# Reading a nanobody interface on a VapC toxin

The target is a VapC family toxin from a type II toxin-antitoxin system of Thermomonosporaceae, and the binder is a 114-residue nanobody.

Target sequence: MAKQGILLARTLVLDCEGLSKAALNDRIMQLHLMHAARRSTNVVVSAVTLTELLRGGPRDAAIHRVVKRMNVKDLTPELARHAGELLGTQGFTAEASIDAMVAATALAEPRPVVILTSDPKDLRALTEGAPGVSVTSI

Starting design: QVQLVETGGGLVQPGGSLRLSCTASGFTFDDYIATWYRQAPGKQRELVAVILPDDGGTNYTDSVRGRFTISRDNTKNMVYLQMNSLKPEDTAVYYCNVLGLDSWGQGTQVTVSS

Modelled complex:
Amino acid sequence: MAKQGILLARTLVLDCEGLSKAALNDRIMQLHLMHAARRSTNVVVSAVTLTELLRGGPRDAAIHRVVKRMNVKDLTPELARHAGELLGTQGFTAEASIDAMVAATALAEPRPVVILTSDPKDLRALTEGAPGVSVTSI
Amino acid sequence: QVQLVETGGGLVQPGGSLRLSCTASGFTFDDYIATWYRQAPGKQRELVAVILPDDGGTNYTDSVRGRFTISRDNTKNMVYLQMNSLKPEDTAVYYCNVLGLDSWGQGTQVTVSS
């Protein structure tokens, strides 16, 4: 059982900012990925996050490079329904749909799960009350 | 309840030294990546130093490499940042953190005045 308020992750979920930082070789993100590799932590990205970053041009190469070492999860109809339920339960509008899809993806992964984001407020609200799920600011 | 408390900050002249300490309650540092961050007024919080568990090593941002040393003492449940050859650019609030913790302590102010 994970300790309250602090987790040793089995799954590490990156949102758009996390994936972008990985592609830019950000030093903080490199440390998270190195630790994940040493501990065989599963690094997960929702397919929806790819739509936020990939544009079909030469800059995509860095994103493709880092994604090869990650587990990209499809947004299934089941996950989309769960994301919608999270929005409704927490009082969000469709403007938080991307965050809700990331949250639903994280909630479906083997726990403990750590979500890495530069803007944790909404993701914390969307995952509130879920045992073994933590949101860490990067 | 999990908490991190930073101490050891202060006012120092350029070229001086300080040692920051980070104490944890509610967990032990043994299995966690520990980090020091800093935030200068009007700037984003930035990584300063990292120490991996299990003798996995340390890493530093380029601006402090060779001047700062992160260390841990698992028997005292403490993480440290030894800061030597301080420059005015090092002026900031310093925070420690660990992977898997989604909150921050109050930090400790370091001021290097010329």
């Amino acid at each position: 059982m994970a300790k309250q308020g602090i987790l040793l992750a089995r799954t590490l979920v990156l949102d758009c900012e996390g994936l972008s930082k990985a592609a830019l070789n950000d030093r903080i993100m490199q440390l998270h990925l190195m630790h994940a590799a040493r501990r065989s932590t599963n690094v997960v990205v929702s397919a929806v996050t790819l739509t936020e970053l990939l544009r079909g041009g030469p800059r995509d190469a860095a994103i493709h490079r880092v994604v090869k070492r990650m587990n990209v999860k499809d947004l299934t109809p089941e996950l989309a329904r769960h994301a919608g339920e999270l929005l409704g339960t927490q009082g969000f509008t469709a403007e938080a749909s991307i965050d809700a899809m990331v949250a639903a993806t994280a909630l479906a992964e083997p726990r403990p799960v750590v979500i890495l984001t530069s803007d944790p407020k909404d993701l914390r609200a969307l995952t509130e009350g879920a045992p073994g799920v933590s949101v860490t600011s990067i | 309840q999990v908490q991190l408390v930073e101490t050891g900050g202060g006012l120092v002249q350029p070229g001086g030294s300080l040692r920051l300490s980070c104490t944890a309650s509610g967990f032990t540092f043994d299995d966690y990546i520990a980090t020091w961050y800093r935030q200068a007024p009007g700037k984003q919080r930035e990584l300063v130093a990292v120490i991996l568990p299990d003798d996995g090593g340390t890493n530093y941002t380029d601006s402090v490499r060779g001047r700062f040393t992160i260390s841990r003492d698992n028997t005292k449940n403490m993480v440290y940042l030894q800061m030597n050859s301080l420059k005015p650019e090092d002026t900031a609030v310093y925070y420690c953190n660990v992977l898997g913790l989604d909150s921050w302590g109050q930090g400790t102010q370091v001021t290097v005045s010329s």

Residues are numbered sequentially along each chain, without an antibody numbering scheme. All structures here are predictions, and binding outcomes come from scoring their interfaces rather than from experiment.

At the start, the binder's CDR1 lies against I6 and L8 in the target's N-terminal loop. CDR2 rests on the helix carrying target L31 and H35, while framework D62 forms a salt bridge with target R27. CDR3 reaches target I6, L7, H32, V114 and R124. Each mutant is made from the working design, the best so far, and compared with it. Substitutions always refer to the binder.

## 1. D31W and D102W

D31 in CDR1 packs against target L8, and D102 in CDR3 forms a salt bridge with target R124. Both become tryptophan.

The mutant is expected to be a weaker binder, and it has no reliable pose. Two large rings may be hard to accommodate, but their effects cannot be separated.

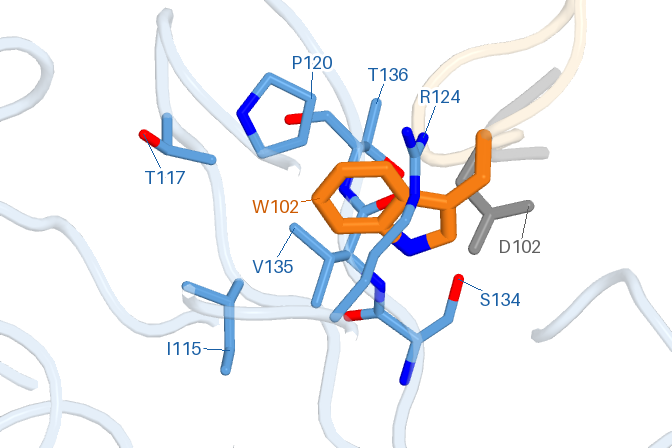
D102W is overlaid on the earlier pose near target R124, S134 and T136, with the old side chain gray, the new one orange and target residues blue. Throughout, dashed lines are the polar contacts of just the one model drawn; the discussion ignores those that don't recur across predictions.

## 2. G26P and D54Y

G26 in CDR1 only grazes target K3, and D54 in CDR2 sits at the edge of target R38 and R39.

Computed binding goes down, and the binder's placement becomes uncertain. Proline may strain the loop, or tyrosine may cost a useful negative charge near the arginines.

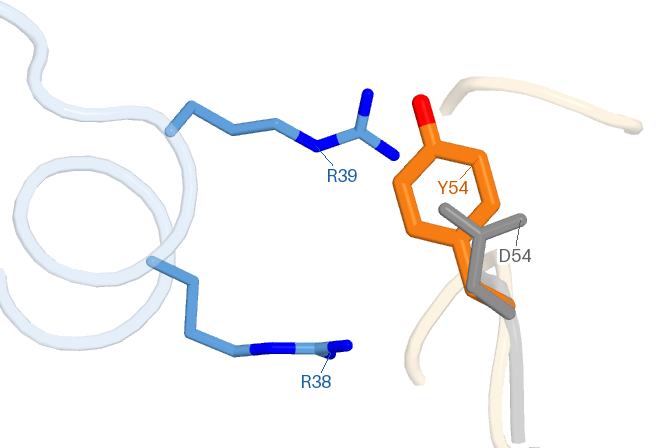
D54Y is overlaid on the earlier pose beside target R38 and R39.

## 3. T28Y and L101I

T28 in CDR1 makes marginal contact with target K3, while L101 in CDR3 rests on target I6.

The pair is predicted to be deleterious. No dependable pose emerges, and the old contacts do not reveal why.

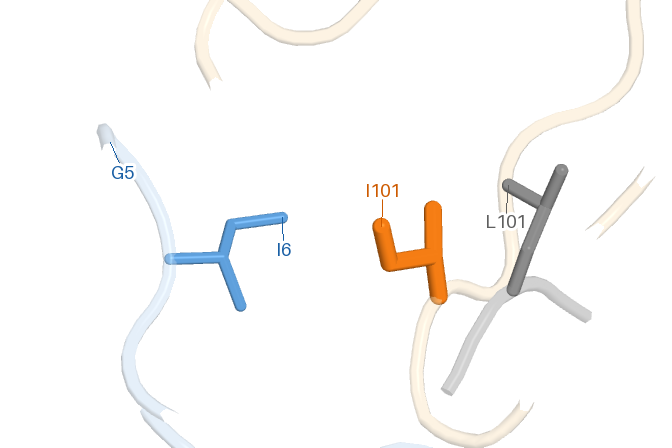
L101I is shown with target G5 and I6.

## 4. F27Y and G100D

F27 in CDR1 packs against target I6. G100 in CDR3 makes a backbone-to-backbone hydrogen bond with target L7.

This mutant is inferior by the score and cannot be placed with confidence. Both substitutions add polarity near hydrophobic target residues, and losing glycine may also restrict the backbone.

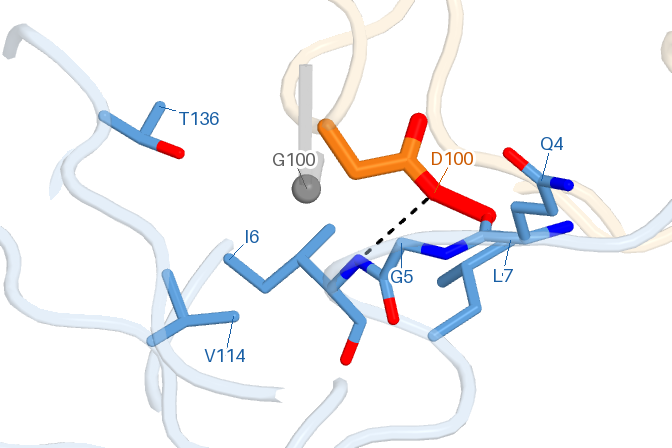
G100D is shown with target I6, L7, V114 and T136.

## 5. Y32R and L99R

Y32 in CDR1 covers target I6 and L8, and L99 in CDR3 lies against target H32 and V114.

The result is a predicted loss, with no well-defined pose. Burying positive charges against a largely nonpolar surface is a plausible cause.

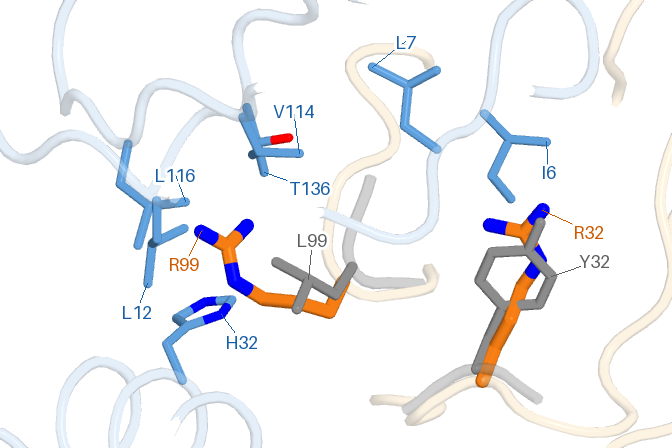
L99R and Y32R are overlaid on the earlier pose near target I6, H32 and V114.

## 6. I33S

I33 in CDR1 packs against the target's helical H35.

Computed binding falls, and the pose is no longer trustworthy. This single substitution implicates position 33 directly: serine is probably too small and polar to replace isoleucine's packing.

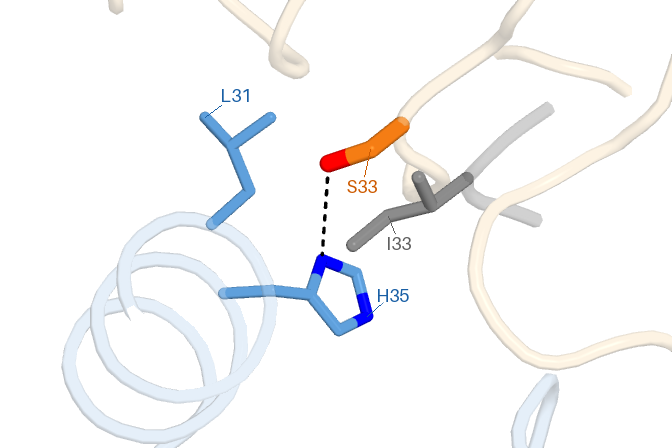
I33S is shown with target L31 and H35.

## 7. F27L and G100A

F27, on target I6, becomes an aliphatic residue. G100, whose backbone bonds to target L7, gains a methyl group.

The mutant is expected to bind more weakly, and its position is unresolved. Either the aromatic ring or glycine's compactness and flexibility could be what is missed.

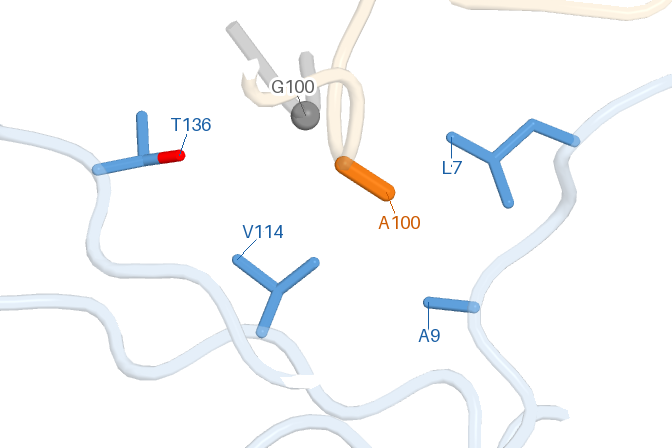
G100A is shown with target L7, A9, V114 and T136.

## 8. N59S and D102N

N59 in CDR2 packs against target L31. D102, the salt-bridge partner of target R124, becomes a neutral amide.

Computed binding goes up sharply, and this mutant becomes the working design. S59 contacts target R27, I28 and L31. N102 hydrogen-bonds to the backbone of target V133 and V135 and packs against S134. Elsewhere, binder D55 gains a salt bridge with target R38, and the backbone of G100 now bonds to target S134.

These changes suggest that the binder has resettled. An amide can donate hydrogen bonds to a strand's carbonyls, which a carboxylate cannot, and serine may fit the helix more closely. Neither substitution can take sole credit.

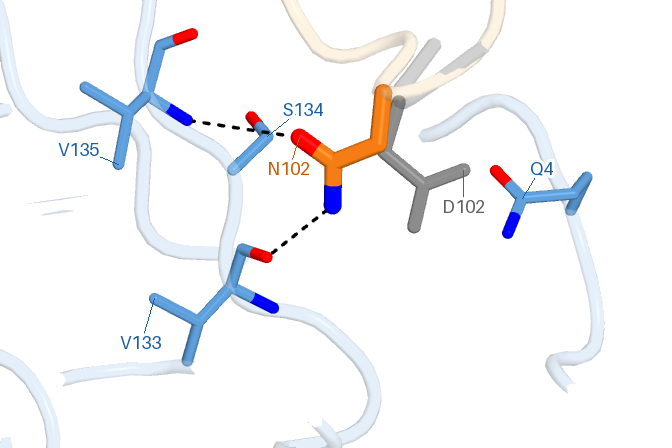
D102N is shown in superimposed binders beside target V133, S134 and V135.

## 9. G57K

G57 in CDR2 has only glancing contact with target L31.

Lysine is predicted to be beneficial and is carried forward. K57 packs against target M34, although N102 loses its bond to the backbone of target V135. With target R38 nearby, the benefit more likely comes from lysine's long hydrocarbon stem than from its charge.

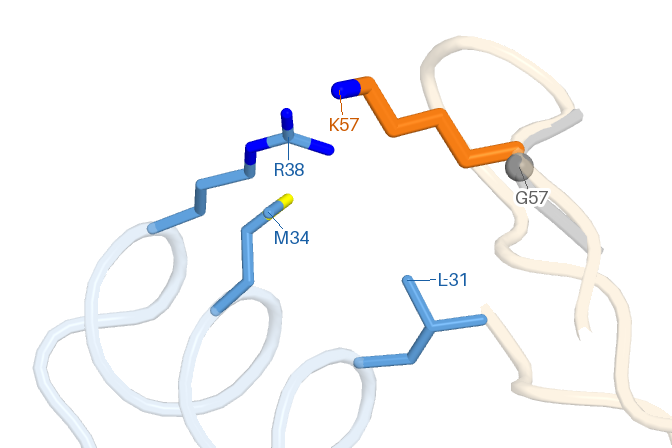
G57K is shown with target L31, M34 and R38.

## 10. G26D and G100V

G26 has no consistent target contact in the working design. G100 hydrogen-bonds through its backbone to target S134.

A large predicted loss follows, and no convincing pose remains. Branched valine may disturb the backbone's approach to the strand, though aspartate could also alter CDR1.

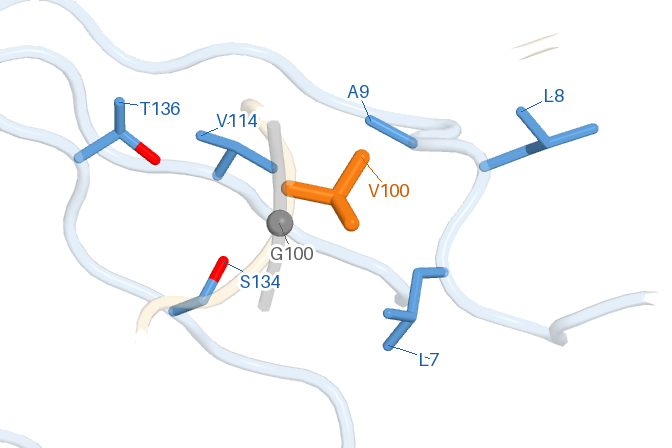
G100V is overlaid on the earlier pose near target L7, V114 and S134.

## 11. Y32H

Y32 now lies against target L7 and L8.

The substitution is predicted to be neutral, so the working design keeps tyrosine. Binder H32 packs against target I6 and L8, suggesting that a smaller ring covers this loop about as well.

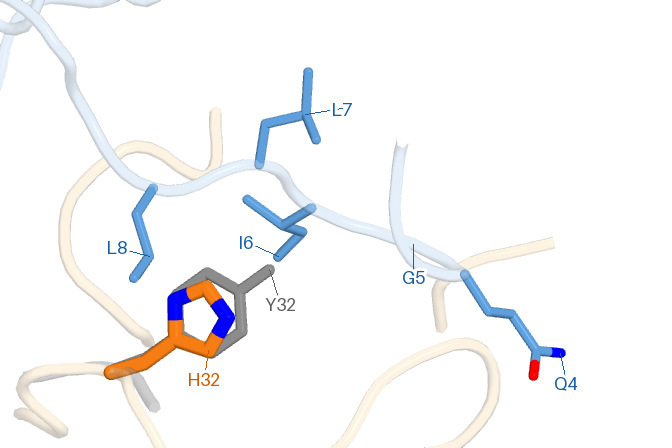
Y32H is shown with target I6, L7 and L8.

## 12. Y32F and G100P

Y32, against target L7 and L8, loses its hydroxyl. G100, bonded to target S134, becomes proline.

The mutant is far inferior by the score and lacks a credible pose. Proline is the likelier cause, since it removes the backbone NH and constrains the loop. However, phenylalanine is not tested alone.

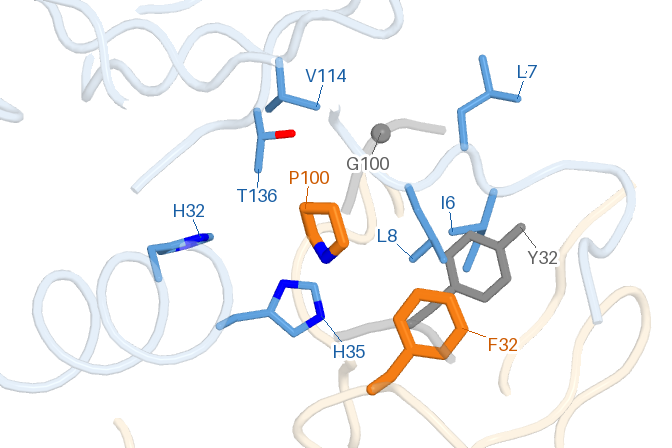
Y32F and G100P are shown with target I6, L7, L8 and V114.

## 13. T58S and S59G

In CDR2, T58 just brushes target L31, while S59 packs against target R27, I28 and L31.

This mutant is expected to be a stronger binder and becomes the working design. The backbone of S58 hydrogen-bonds to target R27, G59 keeps only faint contacts, and binder D31 gains a salt bridge with target K3. Together, the smaller residues may let the backbone approach the helix more favorably.

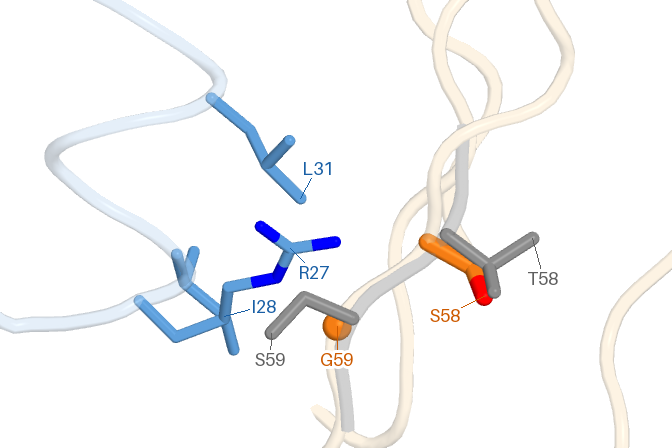
S59G and T58S are shown with target R27, I28 and L31.

## 14. S58P and L99Y

S58 makes the backbone hydrogen bond to target R27, and L99 packs against target H32, V114 and T136.

Computed binding goes down, so neither substitution is kept. P58 preserves the hydrogen bond. Y99 retains target H32 and V114 and reaches L12, H35 and L116, but leaves T136. The contacts do not clearly explain the loss, and they show that broader contact need not mean a better fit.

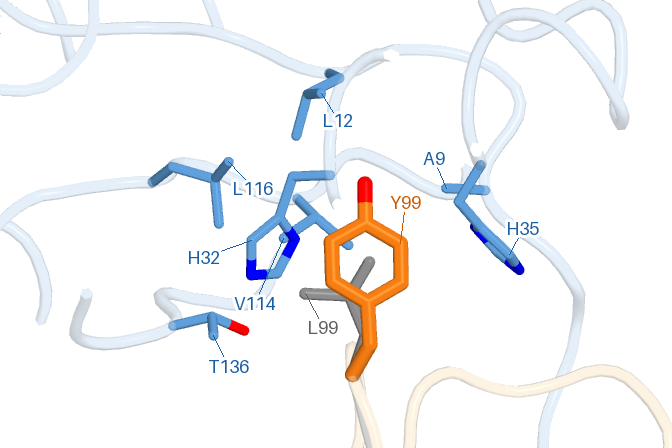
L99Y is shown with target L12, H32, H35, V114 and L116.

## 15. F27L and G100L

F27 rests on target I6, and the backbone of G100 bonds to target S134. Both become leucine.

The pair is predicted to be deleterious. L27 still contacts target I6. L100 packs against target I6, L8, A9, P112 and V114, but the S134 bond is gone, and binder L99 loses contact with target H32. The added bulk probably displaces CDR3, although F27L may contribute.

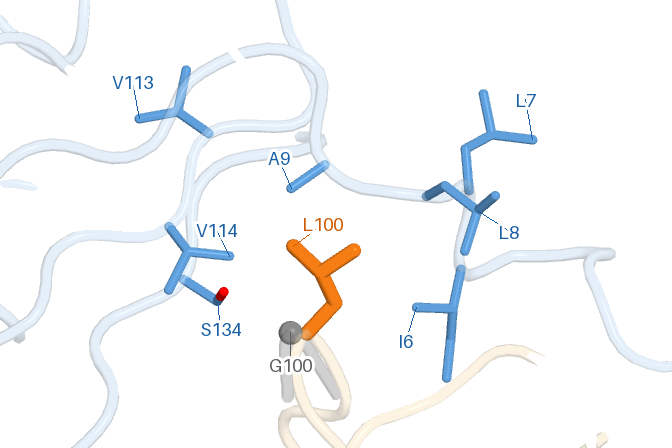
G100L is shown with target I6, L8, A9, V114 and S134.

## What this target wants from a binder

The best design is mutant 13, which carries G57K, T58S, N59G and D102N. It is far superior to the start by the score, and its interface is predicted with confidence.

Final design: QVQLVETGGGLVQPGGSLRLSCTASGFTFDDYIATWYRQAPGKQRELVAVILPDDGKSGYTDSVRGRFTISRDNTKNMVYLQMNSLKPEDTAVYYCNVLGLNSWGQGTQVTVSS

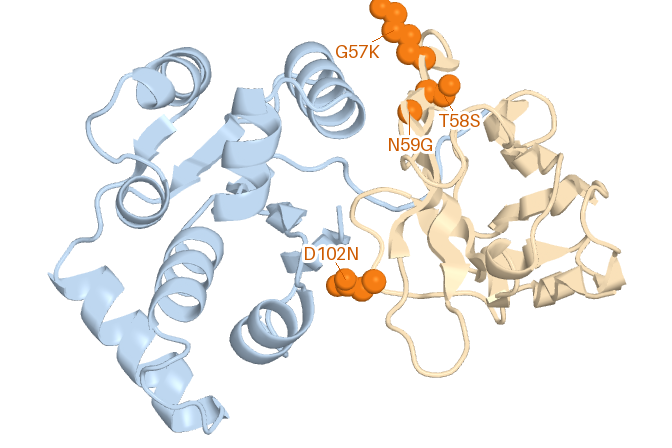
The whole final complex shows the target in pale blue and the binder in pale orange, with side chains that differ from the start as orange spheres.

On the target's N-terminal loop, the predictions favor ring-shaped side chains. Binder F27 and Y32 cover target I6, Y32 also covers L8, and histidine serves about equally at 32.

Along the target's helix, they favor hydrophobic packing bordered by acids. Binder I33 meets target H32 and H35, while L47, V50 and L52 together cover target I28, L31 and M34. Binder D31, D54 and D55 form salt bridges with target K3, R38 and R39, though no mutant isolates their contributions. Small residues suit binder positions 58 and 59. Lysine is favored over glycine at 57, although the final model places it near the like-charged target R38 and no longer shows its packing on M34.

At the target's strands, the favored CDR3 has leucine at 99 against target V114 and T136, glycine at 100 bonding to target S134, and asparagine at 102 bonding to the backbone of target V133.

The predictions argue against serine at binder position 33 and, less directly, against arginine at 32 and bulkier residues at 99 or 102. They also discourage replacing G100: every replacement comes with a predicted loss, though always alongside a second substitution.